# Reading a minibinder's interface with a sigma-70 domain protein

The starting design is a 66-residue minibinder that sets its first and third helices against a bacterial RNA polymerase sigma-70 region 2 domain-containing protein. All structures and binding outcomes here are computed, not measured.

Target: MKIDIQDKELKNYLVTLYFSDDLNETENNFILKNYIQNKDEKERKEKEKILIEGNLKKVINVAIKYRTPELNLIELIREGNKGLIYAVKNWTPDISENFTNYIYWNIEGFILNYIIKKEKELEKK

Starting design: MTKHEQYDELMSGLNKTLEDADNGESKEKIKEKADKLRKKAEEQGFESDLVVSALLEYIEKLAARN

Backbone model:
């Protein structure tokens, strides 16, 4: 029953994403032009949401690389989503030249940080 | 080099090193690359960045494994 809940949550998430967009570098850059310098807070938050939602499939692709019997995929996806959200909220051209690379680096970095922490917890025994 | 160019170069190097490890490059070579990248991160002021430190620590663990 507990295992069924996690599997159902993963299945529902993947189904939702199956029909969503996955923004390429050009599409991300186009939205970014209107995001960073936008003085309207409502429009800025709208663009932020588009950038987060439009790159969620990338989190799946990175998380799959690290799945093992000990590393549940849904946990890796949740950590990678945190990395994506952090990257979108913090990116400026002063931090990195390439937004799409920056979000991949943060997705992977958050996942790897989670893996390192989990390994340290297991090693305490 | 500008700060963002330094960051992009460092992150590209870390990701390339991780890719090399995944493709079976020897642990001795991976350790050598990781050592150079850690020194670069320290010189450029990035060693405390969450993402940089996570990639460095993970790659170093791969090189030290077994």
């Amino acid at each position: 029953m507990k295992i069924d809940i996690q599997d159902k949550e993963l299945k529902n998430y993947l189904v939702t994403l199956y029909f969503s967009d996955d923004l390429n570098e050009t599409e991300n850059n186009f939205i970014l032009k209107n995001y960073i310098q936008n003085k309207d807070e409502k429009e800025r938050k709208e663009k932020e949401k588009i950038l987060i939602e439009g790159n969620l499939k990338k989190v799946i692709n990175v998380a799959i690389k690290y799945r093992t019997p000990e590393l549940n995929l849904i946990e890796l996806i949740r950590e990678g989503n945190k990395g994506l959200i952090y990257a979108v909220k913090n990116w400026t051209p002063d931090i990195s030249e390439n937004f799409t690379n920056y979000i991949y680096w943060n997705i992977e970095g958050f996942i790897l940080n989670y893996i390192i922490k989990k390994e340290k917890e297991l090693e305490k025994k | 080099m500008t700060k963002h160019e330094q960051y992009d170069e460092l992150m590209s190097g870390l990701n390339k090193t991780l890719e090399d490890a995944d493709n079976g490059e020897s642990k001795e070579k991976i350790k050598e690359k990781a050592d150079k990248l850690r020194k670069k991160a320290e010189e450029q002021g990035f060693e405390s960045d969450l993402v940089v430190s996570a990639l460095l620590e993970y790659i170093e663990k791969l090189a030290a494994r077994n």

Binder helix 1 lies against the target's Trp105 and its loop from Asp94 to Glu97, where the binder's Asp8 makes hydrogen bonds. Helix 3 follows a helical stretch of the target from Asn106 to Lys120. Each design below modifies the working design, the best so far, and is compared with it.

## Design 1: N15R and E57I

The binder's Asn15, in helix 1, only grazes target Trp105 and Glu108. Its Glu57, in helix 3, rests on target Ile116 and forms a salt bridge with Lys120. Do N15R and E57I together make a better binder?

Prediction: Yes, a better one, which becomes the working design.

Arg15 forms a salt bridge with target Glu108, though it lies near the like-charged Lys65. Ile57 keeps the Ile116 contact but gives up the salt bridge. Binder Ala54 also reaches target Gly109, and binder Arg65 pairs with Glu119. This comparison cannot divide the credit between the edits.

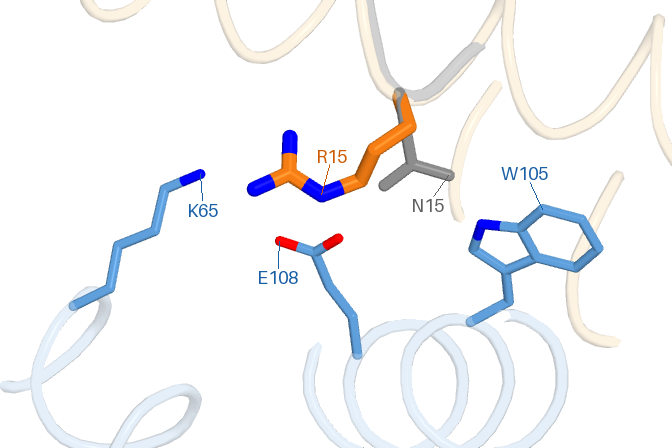
N15R beside target Lys65, Trp105 and Glu108, with the old side chain gray, the new one orange and target residues blue. Dashes in these pictures mark polar contacts in a single prediction; a bond that most other predictions lack is treated as absent in the text.

## Design 2: R15N

The binder's Arg15 pairs with target Glu108. Would R15N, with Ile57 kept, strengthen the grip?

Prediction: No, it weakens the grip greatly.

No reliable pose emerges, so Arg15 stays. Alongside Ile57, position 15 clearly matters, perhaps because asparagine is too short to engage the target well.

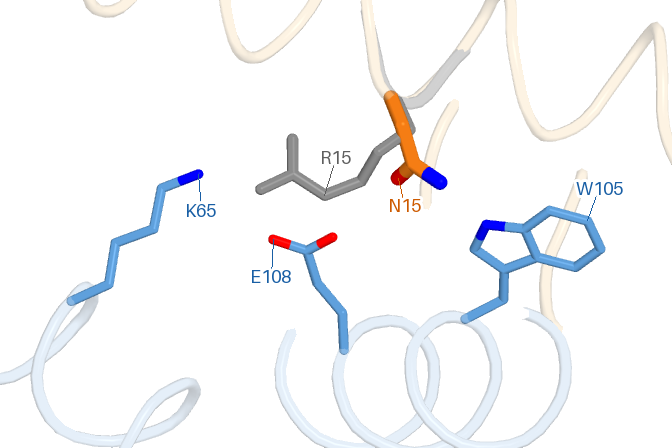
R15N laid onto the earlier pose, with target Lys65, Trp105 and Glu108.

## Design 3: S12D

Ser12, in binder helix 1, just brushes target Trp105. Will S12D let the binder engage more strongly?

Prediction: No, about as strongly.

Aspartate makes the same glancing contact, which suggests a peripheral position with room for a charge. The working design keeps Ser12.

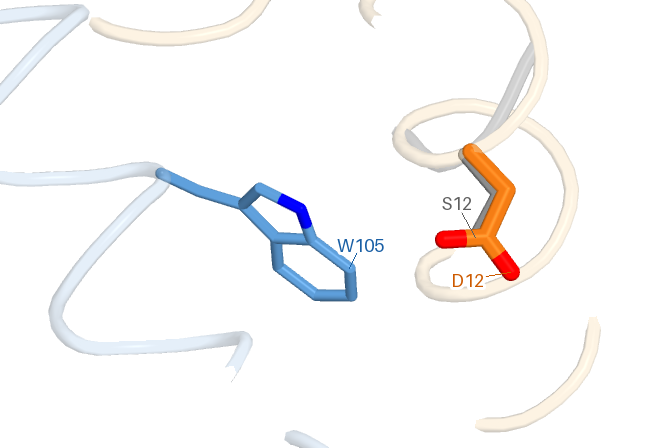
S12D beside target Trp105.

## Design 4: H4Y

His4, early in binder helix 1, nestles against target Asp94, Ile95, Ser96 and Glu97. True or false: H4Y would cost the binder some binding.

Prediction: True, much of it is lost.

The binder has no convincing placement, and His4 stays. Tyrosine's larger ring may not fit against this mostly polar loop.

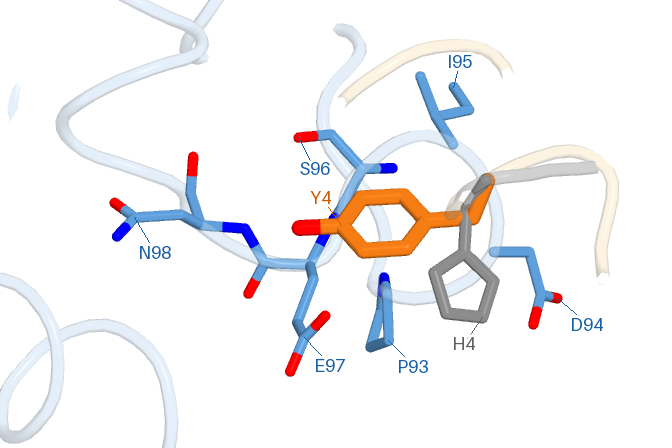
H4Y laid onto the earlier pose, with the target loop from Pro93 to Asn98.

## Design 5: H4Y and L18I

Say we replace the binder's loop-facing His4 with tyrosine and also make L18I, where helix 1 lightly touches target Tyr66, Glu108 and Leu112. Gain, loss or no real change?

Prediction: A large loss.

The pose is again uncertain, and neither edit is kept. H4Y alone does this too, so we learn only that L18I does not rescue it.

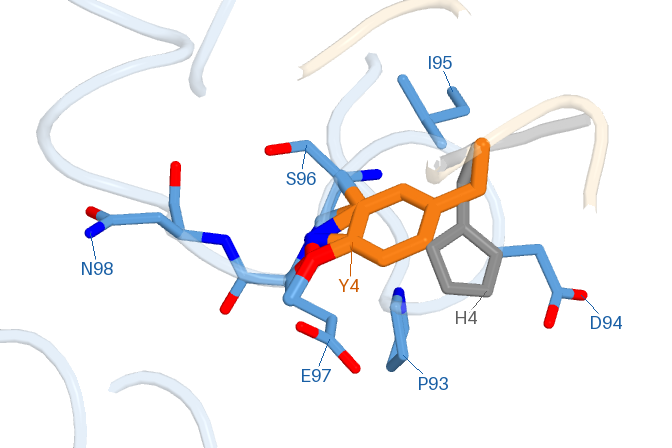
H4Y with the target loop from Pro93 to Asn98.

## Design 6: K61A

Lys61, in binder helix 3, forms a salt bridge with target Glu119. How does K61A affect recognition of the target?

Prediction: Recognition suffers badly.

No dependable complex appears, so Lys61 remains. Alanine has neither the reach nor the charge to pair with Glu119, which may explain the loss.

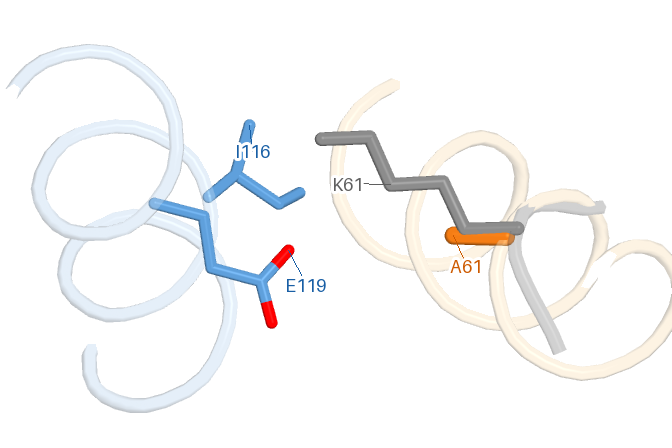
K61A laid onto the earlier pose, with target Ile116 and Glu119.

## Design 7: Y58K

Tyr58, in binder helix 3, leans on target Tyr66 and Leu112. Is the Y58K version a better binder?

Prediction: No, a far poorer one.

Its position on the target is unresolved, and Tyr58 is kept. A broad ring probably covers this hydrophobic patch better than a flexible, charged chain.

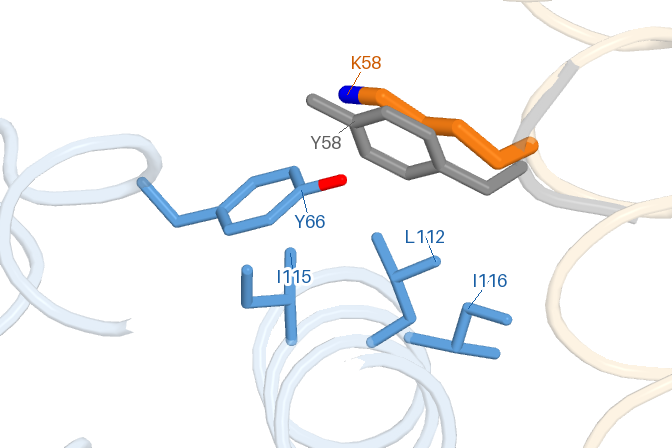
Y58K with target Tyr66, Leu112, Ile115 and Ile116.

## Design 8: M11K

Met11, in binder helix 1, lies against target Trp105. Would M11K tighten the binder's hold?

Prediction: No, it loosens the hold sharply.

No trustworthy pose results, so Met11 stays. Lysine is similar in length, but shielding its charge from water here is likely costly.

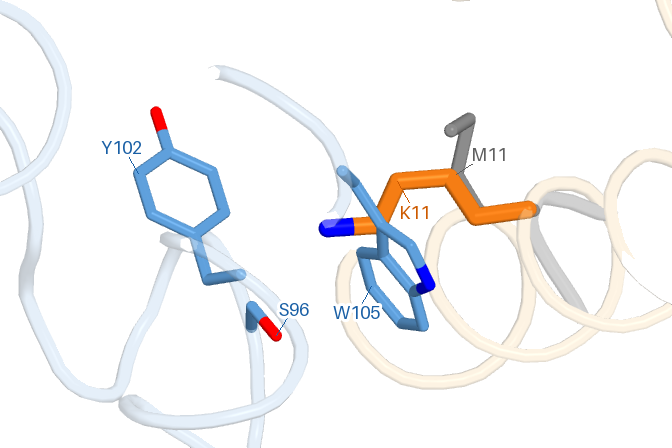
M11K laid onto the earlier pose, with target Ser96, Tyr102 and Trp105.

## Design 9: Y7F and V51G

Tyr7, in binder helix 1, contacts target Tyr102 and Trp105. Val51, in helix 3, contacts target Trp105, Asn106 and Gly109. Will Y7F with V51G engage the target more strongly?

Prediction: No, far less strongly.

The complex is poorly defined, and both edits are dropped. Phenylalanine lacks a hydroxyl, while glycine removes packing and tends to destabilize helices. Either or both could be responsible.

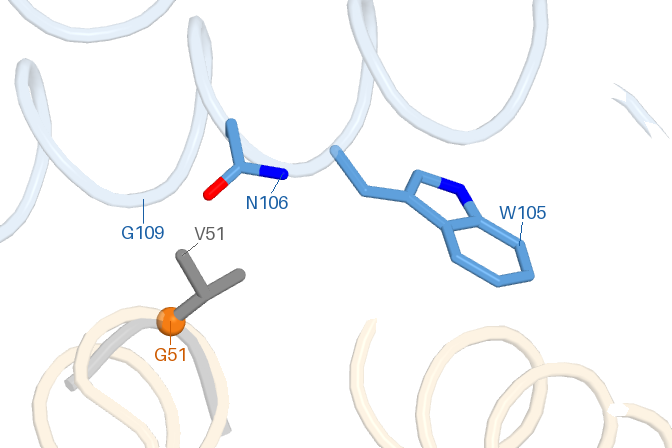
V51G with target Trp105, Asn106 and Gly109.

## Design 10: L18E

The binder's Leu18 skims target Tyr66, Glu108 and Leu112. True or false: L18E would sacrifice binding.

Prediction: True, and the loss is large.

The binder adopts a different pose, with Glu18 touching target Lys8 and forming a salt bridge with Lys11. A negative charge may be unwelcome near Glu108 and the hydrophobic residues of the original site. Leu18 stays.

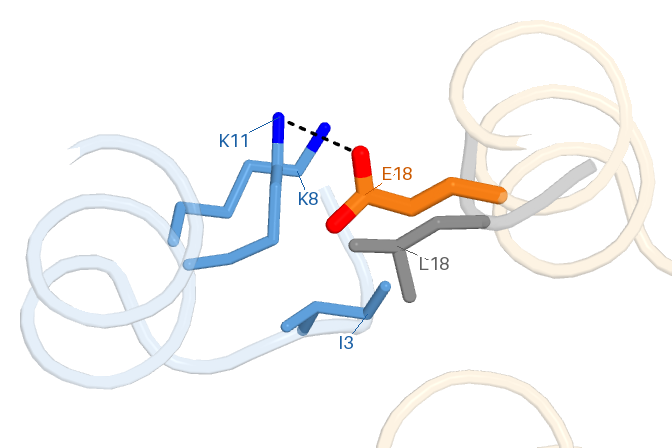
L18E with the old and new binders superimposed, beside target Ile3, Lys8 and Lys11.

## Design 11: R15E

Suppose R15E reverses the charge of the binder's Arg15, which pairs with target Glu108 and sits near target Lys65. Gain, loss or no real change?

Prediction: A gain, making this the working design.

Glu15 rests against target Trp105, although it is now near the like-charged Glu108. The salt bridge is evidently dispensable. Since arginine and glutamate both outperform asparagine, a long polar side chain may matter more than the sign of its charge.

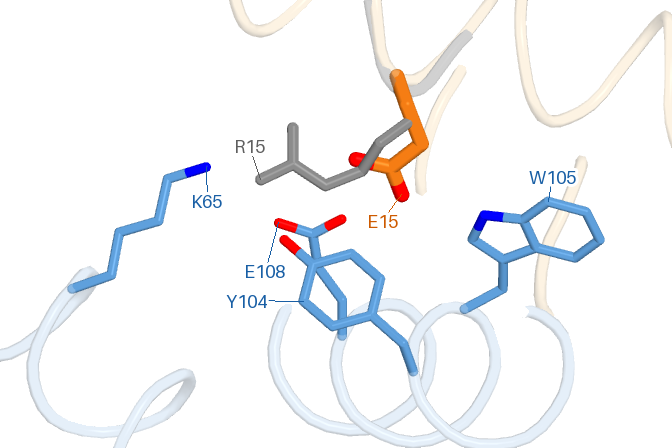
R15E with target Lys65, Tyr104, Trp105 and Glu108.

## Design 12: L55Y

Leu55, in binder helix 3, touches target Leu112. What does L55Y do to recognition?

Prediction: Recognition improves, and Tyr55 joins the working design.

The ring spans target Trp105, Glu108, Gly109 and Leu112, and the tyrosine hydrogen-bonds to Glu108. Binder Glu15 gains a hydrogen bond to Trp105 and no longer crowds Glu108, while binder Tyr7 reaches target Ser96 and Val51 reaches Phe110. Tyrosine seems to fill space that leucine leaves open, while offering the target's acid a polar partner.

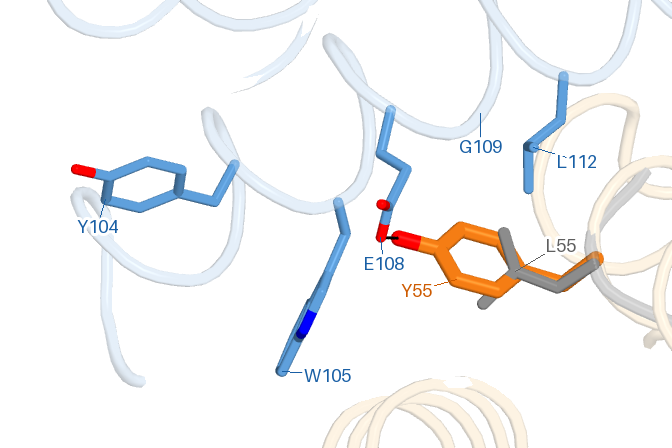
L55Y with target Tyr104, Trp105, Glu108, Gly109 and Leu112.

## Design 13: E15F

The binder's Glu15 rests against target Trp105 and hydrogen-bonds to it. Does E15F make a better binder?

Prediction: No, a much poorer one.

The pose changes, putting Phe15 against target Leu10, Lys11 and Leu14. Phenylalanine cannot make that hydrogen bond and may prefer another hydrophobic surface. Glu15 is retained.

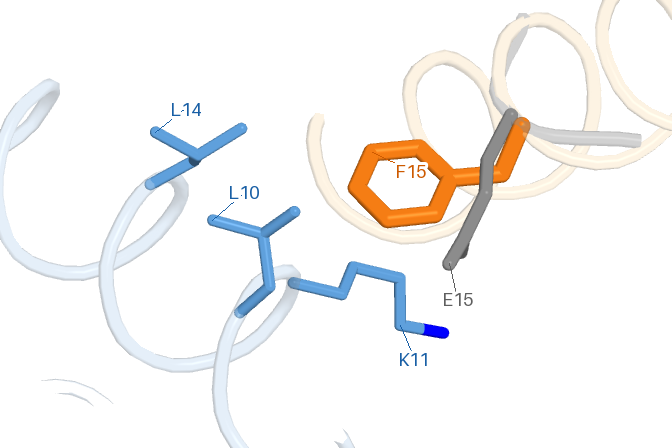
E15F with the old and new binders superimposed, beside target Leu10, Lys11 and Leu14.

## Design 14: L18E

With Glu15 and Tyr55 in place, binder Leu18 still only grazes target Tyr66, Glu108 and Leu112. Would L18E strengthen the grip now?

Prediction: No, it weakens it severely.

This time no credible pose appears, and Leu18 stays. Its light contacts hardly explain two large losses, so leucine may also support the binder's own fold.

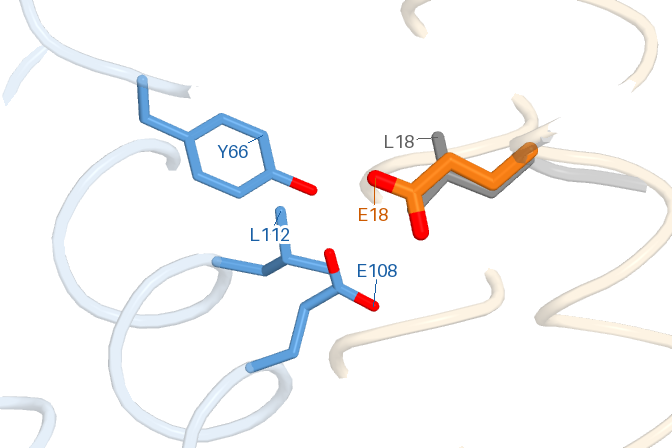
L18E laid onto the earlier pose, with target Tyr66, Glu108 and Leu112.

## Design 15: R65F

Arg65, in the binder's terminal loop, forms a salt bridge with target Glu119. Will R65F let the binder engage more strongly?

Prediction: No, much less strongly.

The binder cannot be placed with confidence, so Arg65 remains. As with K61A, removing a positive partner for Glu119 is a plausible cause.

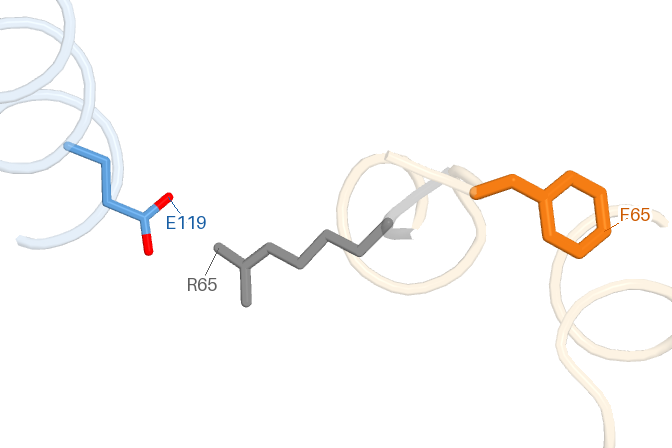
R65F laid onto the earlier pose, with target Glu119.

## Design 16: L50H

Leu50, in binder helix 3, sits against target Phe110. True or false: L50H would give up some binding.

Prediction: False, binding is essentially retained.

His50 finds no lasting partner, and binder Tyr7 and Val51 lose touch with target Ser96 and Gly109, respectively. These contacts appear to contribute little. With no gain, Leu50 stays.

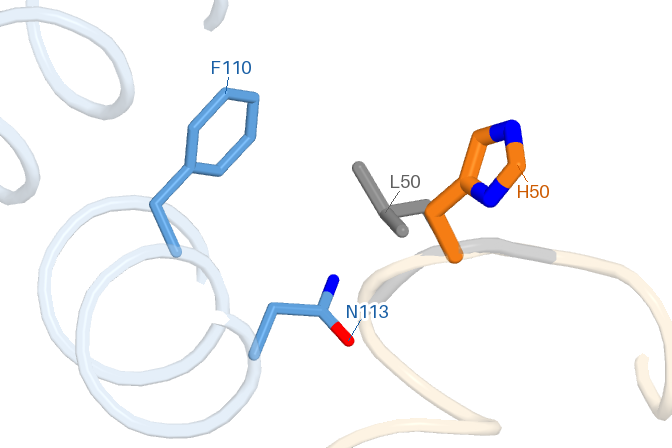
L50H with target Phe110 and Asn113.

## What the predictions favor

The best design is Design 12, which carries N15E, L55Y and E57I relative to the start. It is predicted to bind far better, with a confidently modelled interface.

Final design: MTKHEQYDELMSGLEKTLEDADNGESKEKIKEKADKLRKKAEEQGFESDLVVSAYLIYIEKLAARN

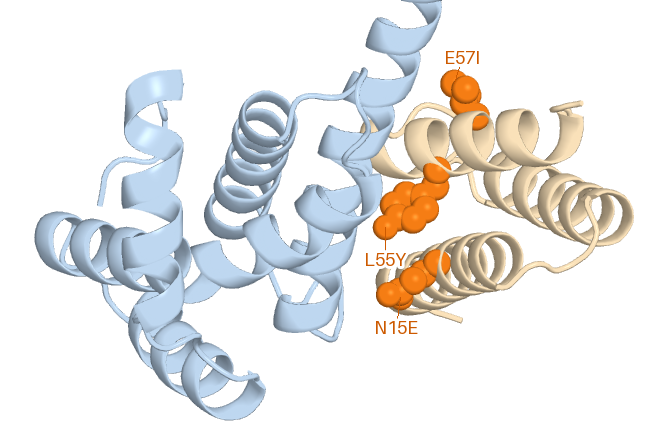
The final complex, with the target pale blue, the binder pale orange and side chains that differ from the start as orange spheres.

The predictions favor surrounding the target's Trp105 with the binder's nonpolar Met11, long polar Glu15 and aromatic Tyr55, which also hydrogen-bonds to target Glu108. Binder His4 suits the target's loop, and Tyr58 suits the hydrophobic patch around target Tyr66 and Leu112. Near target Glu119, they favor positive charges at binder positions 61 and 65, although only Arg65 makes the salt bridge in the final model.

Binder Tyr7, Asp8, Val51 and Ile57 also line the interface, but their individual contributions are not isolated. Positions 12 and 50 tolerate the edits tried. The predictions argue against tyrosine at binder position 4, lysine at 11 or 58, asparagine or phenylalanine at 15, glutamate at 18, and combining Y7F with V51G.